# A minibinder for a Methanothermobacter protein, mutation by mutation

The surface we are covering has two parts: an extended stretch near the target's N-terminus, and a helical face near its C-terminus. The target is a predicted demethylmenaquinone methyltransferase from Methanothermobacter, and the binder has 63 residues. Every structure and binding change here comes from computation, and none from experiment.

Here is the target: MAIKGIKPIERLRSFRSPGDPLRLLSDISAPQVSDALKAVAGINGVIPSIKPVNNLRLCGWAVTASTSSGDWGTSVMAIDAAGKGDVVFIGTDGDDMAVWGELTSKTAMAKGIAGAVVYGSCRDRDALLELDFPVFSRDYVPCAGEPLAEGGLNVTLECDGVRVESGDLIFGDESGVVVVPAEIVPEVVRAAMEIRKKESSIKEKLAEGFTLSEILGLK

And here is the starting binder: DDDDYSDYDPILSKSDDGELYFRFAASDEYYLIDPSLVDFGDPDLARIDILLIAAEKRLELQQ

Co-folded model of the target and the binder:
Amino acid sequence: MAIKGIKPIERLRSFRSPGDPLRLLSDISAPQVSDALKAVAGINGVIPSIKPVNNLRLCGWAVTASTSSGDWGTSVMAIDAAGKGDVVFIGTDGDDMAVWGELTSKTAMAKGIAGAVVYGSCRDRDALLELDFPVFSRDYVPCAGEPLAEGGLNVTLECDGVRVESGDLIFGDESGVVVVPAEIVPEVVRAAMEIRKKESSIKEKLAEGFTLSEILGLK
Amino acid sequence: DDDDYSDYDPILSKSDDGELYFRFAASDEYYLIDPSLVDFGDPDLARIDILLIAAEKRLELQQ
Repeated sequence: MAIKGIKPIERLRSFRSPGDPLRLLSDISAPQVSDALKAVAGINGVIPSIKPVNNLRLCGWAVTASTSSGDWGTSVMAIDAAGKGDVVFIGTDGDDMAVWGELTSKTAMAKGIAGAVVYGSCRDRDALLELDFPVFSRDYVPCAGEPLAEGGLNVTLECDGVRVESGDLIFGDESGVVVVPAEIVPEVVRAAMEIRKKESSIKEKLAEGFTLSEILGLK
Repeated sequence: DDDDYSDYDPILSKSDDGELYFRFAASDEYYLIDPSLVDFGDPDLARIDILLIAAEKRLELQQ
């Protein structure tokens, strides 16, 4: 149907493409993403046992893998399945052996993968601290199992009561990791930006000498 | 760059009457944007609002 004089202004990138609307989160923290998720869906998305290995920011789309702690070959299969802007997200059955380390990080990094999250253990921490590739895990151990490649890809994970699906938004910083279900990412991004604005306003009032209880209306 | 864009990207457009529309990049069908759903006072929020409107329309069309 023709609309009189219609002219394009701008092509916007969709949330389901790698890259650009996620740059809108560049000034947003993991606590703000978690607060936004709570505001939108009543969940916090935090997997408390997962901590940053190398204190780098992470934002990308999950490619999930489920494996035993003795099988790092499934991690390699997950790298093969992932692409630019994806986050390899590995669920394991224990912390006793590493399923991720320097070689998997370098391989993923060369492919443009945004980072890795391991619900389990990684190794090679000194090497990981030198890489510009975000890694998050539960623990560190020096040993690894075998490259069995017997696990599953693109499966639902359950991590500390948090459901993780391929395609979910994975956000991380020094505070930890937050998982945002794919279907509500646009709403959560909108809410996170509002939360950032409100917190900036609160910071300005604190600098002016107001107390936090005055600003929030607490007695 | 084709790798940075999707067929589902909305293309924001304006008519002679000043009304805002969008179409998906792979389609010639235009949808009117209700300005009350968009926070034009903040360009980043406005962009997000338009992306949300487009995402909802895409879900409707996929039923």

The binder's first strand pairs with the target's backbone from Lys7 to Leu12, while its helix lies against target Phe15, Pro186, Arg190 and Met193. Each round mutates the working design, meaning the best binder so far.

## Round 1: Y5F, P10V, L45S

We begin with binder Tyr5, in a loop against target Arg11 and Arg13; Pro10, in the strand beside target Leu12; and Leu45, in the helix against target Arg190 and Met193.

In predicted binding, the advantage goes to the working design. The variant has no reliable pose. Serine may give up useful nonpolar contact, but we cannot separate the three mutations.

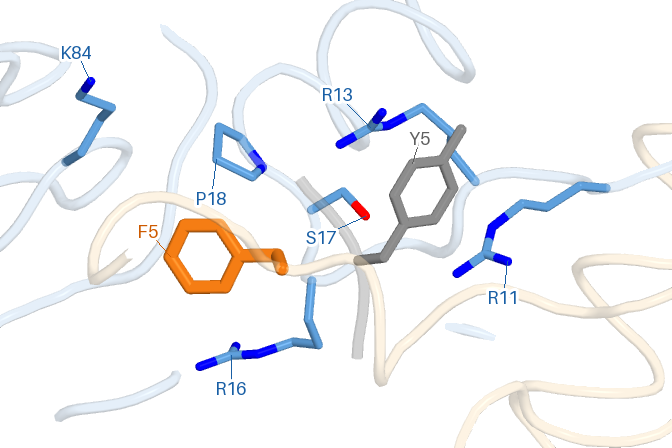
Y5F near target Arg11, Arg13 and Arg16, with old side chains gray, new ones orange and target residues blue. Throughout, dashed lines are the polar contacts of just the one model drawn; the text counts only contacts that most of the models share.

## Round 2: P10M, I11D

Both mutations fall in the binder's strand, where Pro10 touches and hydrogen-bonds to target Leu12, and Ile11 leans on target Arg11.

Judged against the working design, the pair confers diminished predicted binding, and its placement is uncertain. Aspartate might complement the arginine, but it is a poor strand former, which could matter more.

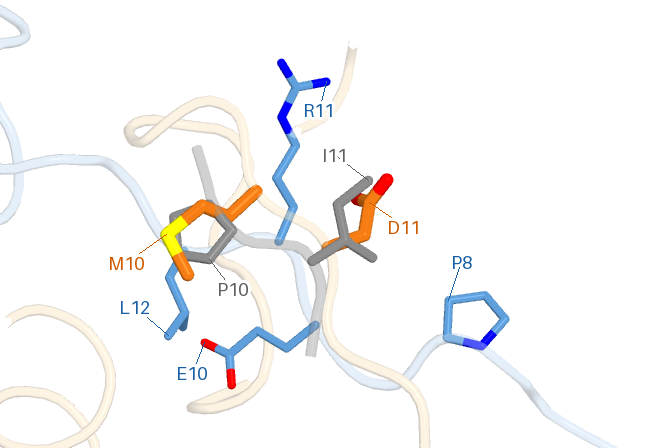
P10M and I11D, laid onto the earlier pose, near target Arg11 and Leu12.

## Round 3: D49E, R58V

In the binder's helix, Asp49 forms a salt bridge with target Arg190, while Arg58 has no lasting target contact.

The modelled variant is seemingly a far weaker binder, without a dependable pose. Glutamate keeps the charge, yet its extra length may spoil the bridge. R58V could also disturb the helix.

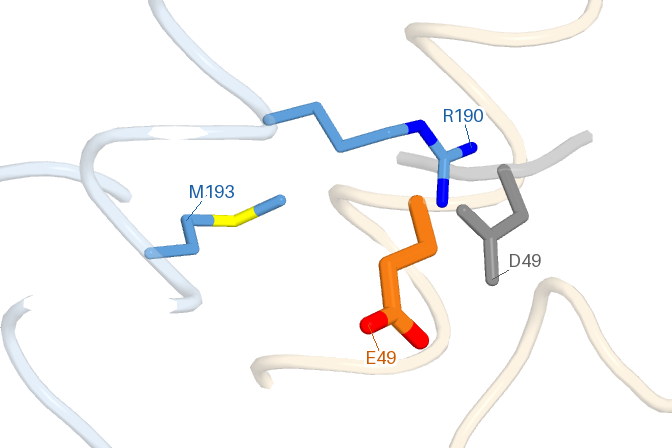
D49E with target Arg190 and Met193.

## Round 4: P10V, K14R, A55K

Binder Pro10 sits against target Leu12. Binder Lys14 pairs its backbone with target Lys7 and touches target Ile9. Ala55, in the helix, makes no regular contact.

The prediction is that this variant may well bind more tightly than the working design. Val10 and Arg14 keep the backbone bonds. Lys55 adds a salt bridge to target Glu187 and a hydrogen bond to the backbone of target Glu183. Reaching this acidic edge is a plausible source of the gain, though it isn't isolated. We carry all three mutations forward.

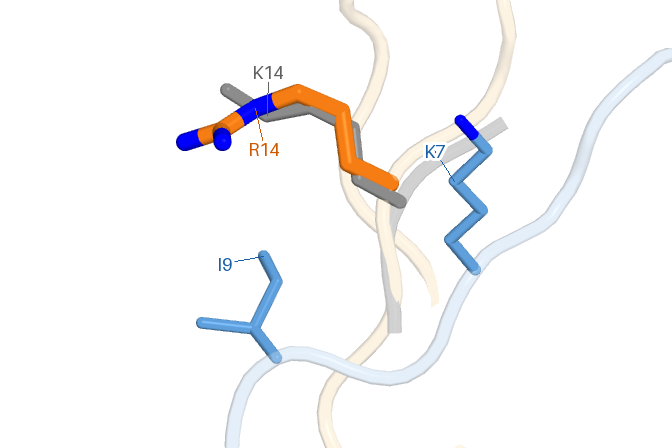
K14R with target Lys7 and Ile9.

## Round 5: Y21V, Y30A

Binder Tyr21, in the second strand, and Tyr30, in a loop, both cover target Ile3 and Ile6.

The predicted advantage lies with the working design. Val21 still reaches both isoleucines, but Ala30 only grazes them. This greasy patch probably benefits from the broad cover of aromatic rings.

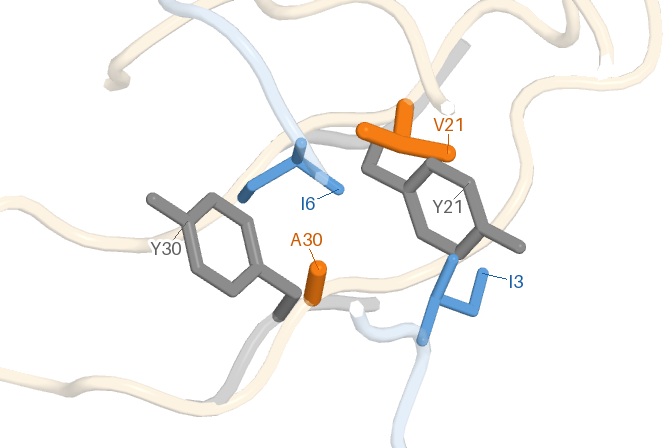
Y21V and Y30A with target Ile3 and Ile6.

## Round 6: S13K, R14Q

Back in the first strand, binder Ser13 rests on target Ile6, and Arg14 meets target Lys7 and Ile9.

These mutations confer weaker modelled binding than the working design's. Lys13 hardly engages, and Gln14 pairs with target Pro8 instead of Lys7. Backbone bonds from binder Leu12 to target Ile9 and from binder Asp16 to target Lys4 disappear. The strand pairing seems to have slipped.

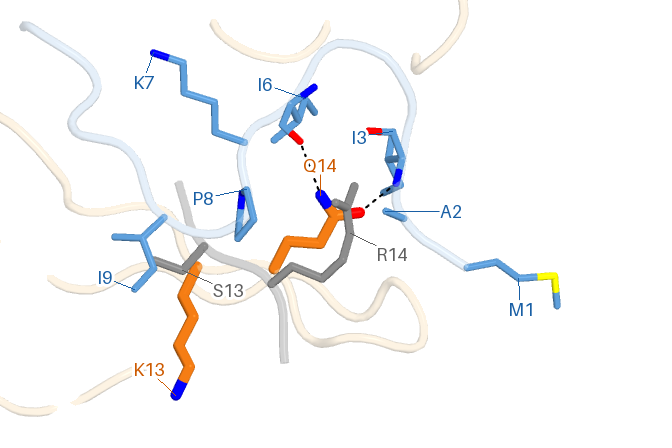
S13K and R14Q near target Ile6, Lys7, Pro8 and Ile9.

## Round 7: D9G, I11E, R14F

Binder Asp9, just before the strand, forms a salt bridge with target Arg11 and hydrogen-bonds to target Ser14 and Ser17. Binder Ile11 touches target Arg11, and Arg14 lies along target Lys7 and Ile9.

In the model, this looks like a weaker binder. Phe14 preserves the old contacts and Glu11 forms its own bridge to Arg11, but Gly9 loses the polar network. The new bridge apparently cannot make up for it.

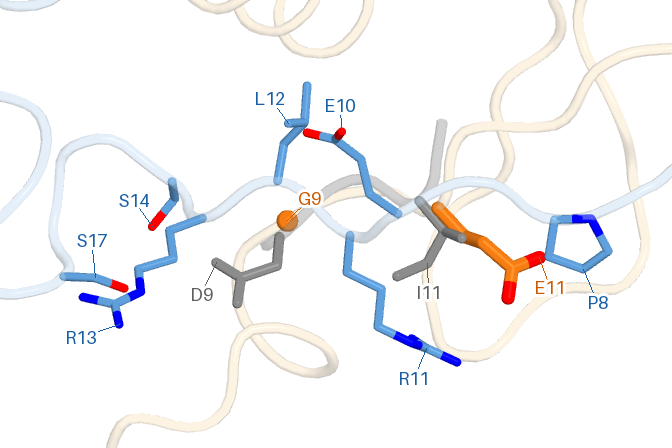
D9G and I11E near target Arg11, Ser14 and Ser17.

## Round 8: D44N, L45S

Early in the helix, binder Asp44 contacts target Leu24 and Met193, and Leu45 contacts target Arg190 and Met193.

This variant is expected to bind far less tightly than the working design, and no convincing pose emerges. L45S has now appeared in two setbacks, suggesting that the position needs nonpolar bulk, although the lost charge at 44 may contribute.

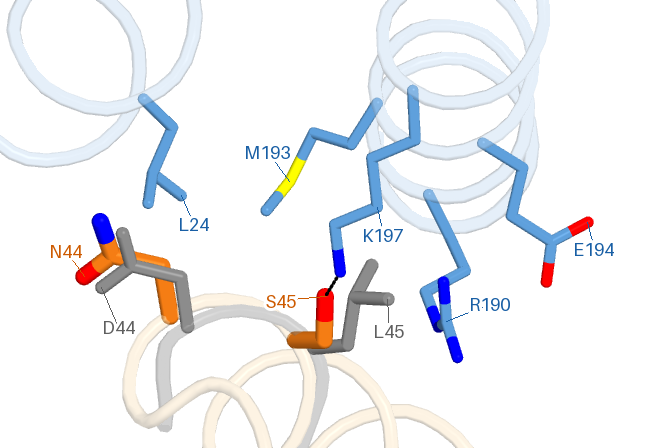
D44N and L45S near target Leu24, Arg190 and Met193.

## Round 9: D44E, L52I

Binder Asp44, beside target Leu24 and Met193, grows longer. Further along the helix, Leu52 lies on target Pro186, Glu187 and Arg190.

On predicted binding, the advantage goes to the variant. Glu44 touches Met193, and Ile52 touches Pro186 and Glu187. Both retain their chemical character, and the contacts don't explain the gain. Both join the working design.

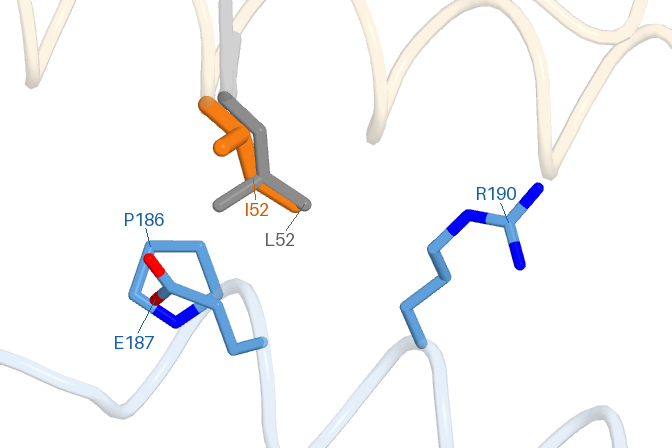
L52I with target Pro186, Glu187 and Arg190.

## Round 10: V10P, K55D

Binder Val10, paired with target Leu12, returns to proline. Lys55, bonded to target Glu183 and Glu187, reverses its charge.

Against the working design, the pair lowers predicted binding. Pro10 keeps the same contacts, whereas Asp55 loses both bonds and merely brushes target Pro186. That points toward the lysine, since an acid is a poor match for an acidic edge.

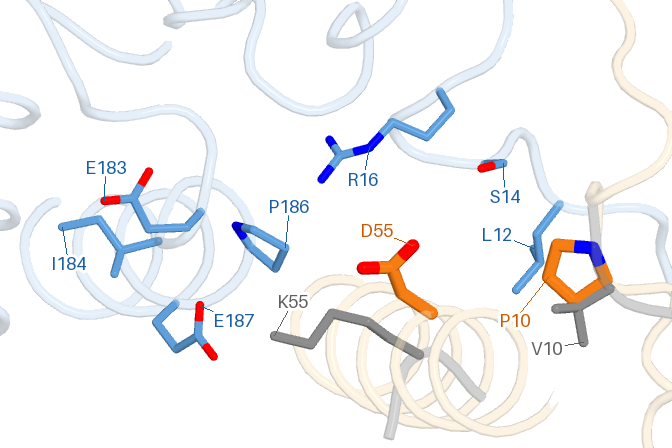
V10P and K55D near target Leu12, Glu183 and Glu187.

## Round 11: E29A, D49E, L51H

Binder Glu29 sits in a loop with no persistent target contact. In the helix, Asp49 bridges to target Arg190, and Leu51 nestles against target Leu12 and Phe15.

The modelled variant appears to be a much weaker binder. Its pose shifts: Glu49 trades the bridge for contact with target Pro186, and His51 leaves Leu12 for target Pro21 and Trp61, still touching Phe15. The longer acid or the polar ring could be unseating the helix.

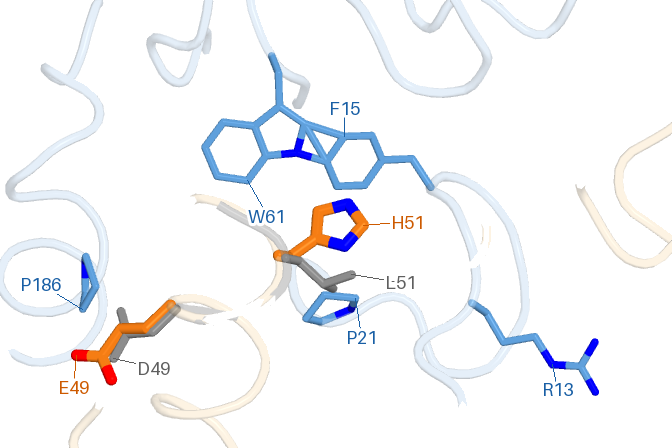
D49E and L51H, with the old binder laid onto the new pose, near target Phe15, Pro21, Trp61 and Pro186.

## Round 12: L45I, I48V

These binder residues are a helical turn apart. Leu45 now touches target Met193, and Ile48 touches target Arg190 and Met193.

By prediction, the variant may well bind more tightly than the working design. Ile45 spreads across target Arg190, Met193 and Glu194, while Val48 fits against target Phe15 and Arg190. Reshaping these nonpolar side chains probably seats the helix better. We keep both.

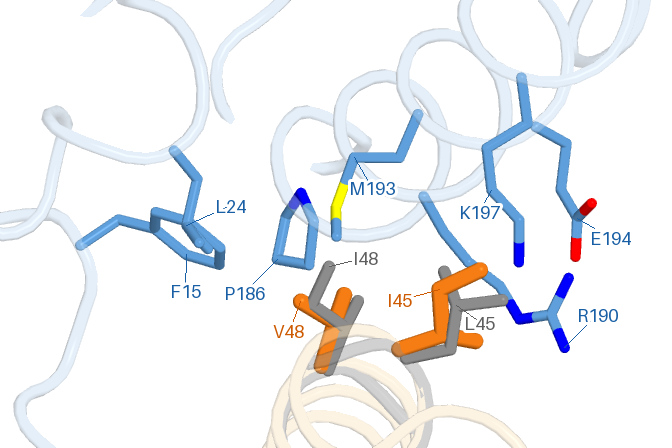
L45I and I48V near target Phe15, Arg190, Met193 and Glu194.

## Round 13: S15I, V48S, K55I

Binder Ser15, in the strand, skims target Ile3 through Ile6. Val48 contacts target Phe15 and Arg190, and Lys55 holds target Glu183 and Glu187.

The working design has a large predicted advantage, and the variant cannot be placed with confidence. A polar group on a nonpolar patch and a missing salt bridge are both likely costs.

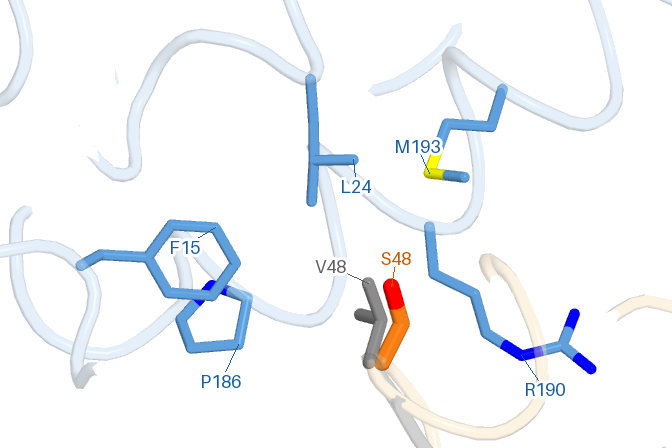
V48S, laid onto the earlier pose, near target Phe15 and Arg190.

## Round 14: Y5E, I52R

Binder Tyr5 now lies on target Arg16, hydrogen-bonding to it and to target Ser14. Ile52 covers target Pro186, Glu187 and Arg190.

Together, the mutations confer sharply diminished predicted binding, leaving no trustworthy pose. Each new charge has a possible partner nearby, but the original packing may be worth more, and Arg52 could repel target Arg190.

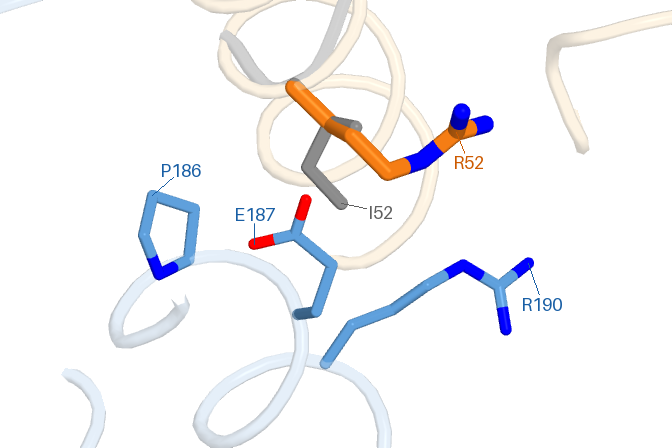
I52R, laid onto the earlier pose, near target Pro186, Glu187 and Arg190.

## Round 15: S15D, D16E, E44M

Binder Ser15 lightly meets the target's N-terminal loop. Binder Asp16 pairs its backbone with target Lys4 and touches target Gly5, while Glu44 rests on target Leu24.

As modelled, this is seemingly a far weaker binder. Asp15 meets target Ile3, Glu16 keeps Lys4 but loses Gly5, and Met44 scarcely reaches the target. Charge beside an isoleucine may hurt, but these modest changes don't explain so large a drop.

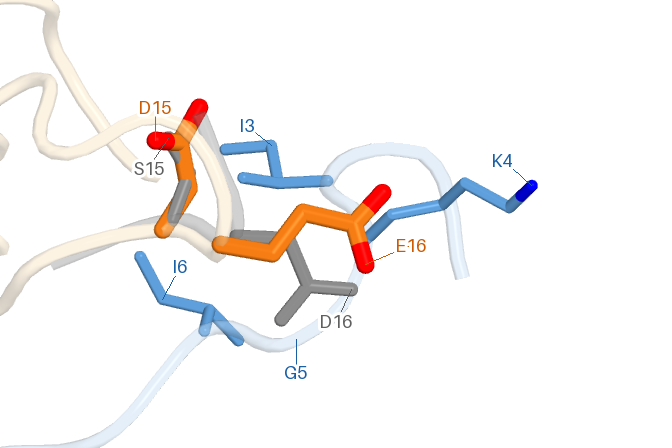
S15D and D16E with target Ile3, Lys4, Gly5 and Ile6.

## Round 16: Y5S, D49W

Binder Tyr5 engages target Ser14 and Arg16, and Asp49 has its salt bridge with target Arg190.

This variant is predicted to bind far less tightly than the working design, with no settled pose. Tryptophan cannot form the bridge, and serine lacks tyrosine's reach, so either could be responsible.

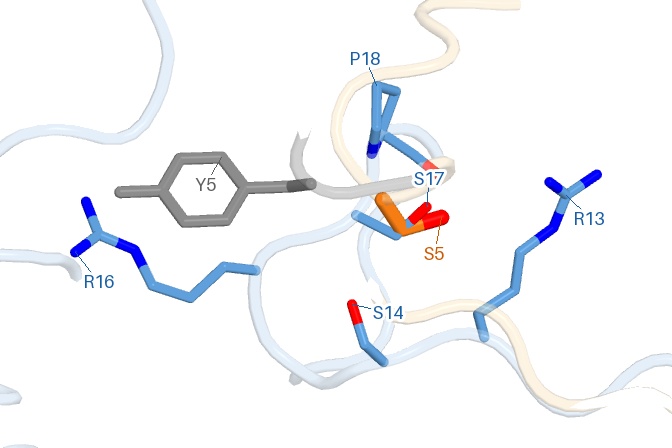
Y5S, laid onto the earlier pose, near target Ser14 and Arg16.

## What the target asks of a binder

The best design is the one from round 12, carrying P10V, K14R, D44E, L45I, I48V, L52I and A55K. Its predicted binding is far better than the starting binder's, and its interface is modelled with confidence.

Its sequence is: DDDDYSDYDVILSRSDDGELYFRFAASDEYYLIDPSLVDFGDPEIARVDILIIAKEKRLELQQ

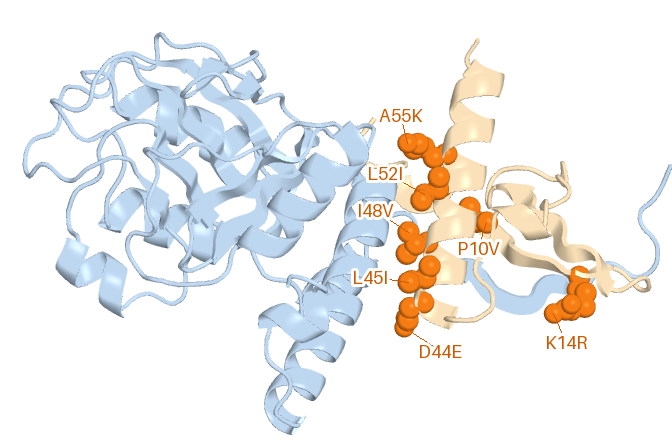
The final complex, with the target pale blue, the binder pale orange and side chains that differ from the start as orange spheres.

The predictions favor a binder strand whose positions 10, 12 and 14 stay paired with the target's backbone. Around it, they favor Asp9 facing target Arg11 and Arg13, Tyr5 on target Arg16, and aromatic cover from binder positions 21 and 30 over target Ile3 and Ile6.

On the binder's helix, they favor branched nonpolar side chains at 45, 48, 51 and 52, edged by an acid at 44, a short aspartate at 49 for target Arg190, and a lysine at 55 for target Glu187.

Because the mutations came in groups, these preferences are inferences. Still, the predictions argue against shifting the strand, putting polar residues on the helix's nonpolar face, enlarging Asp49, or removing the positive charge at 55.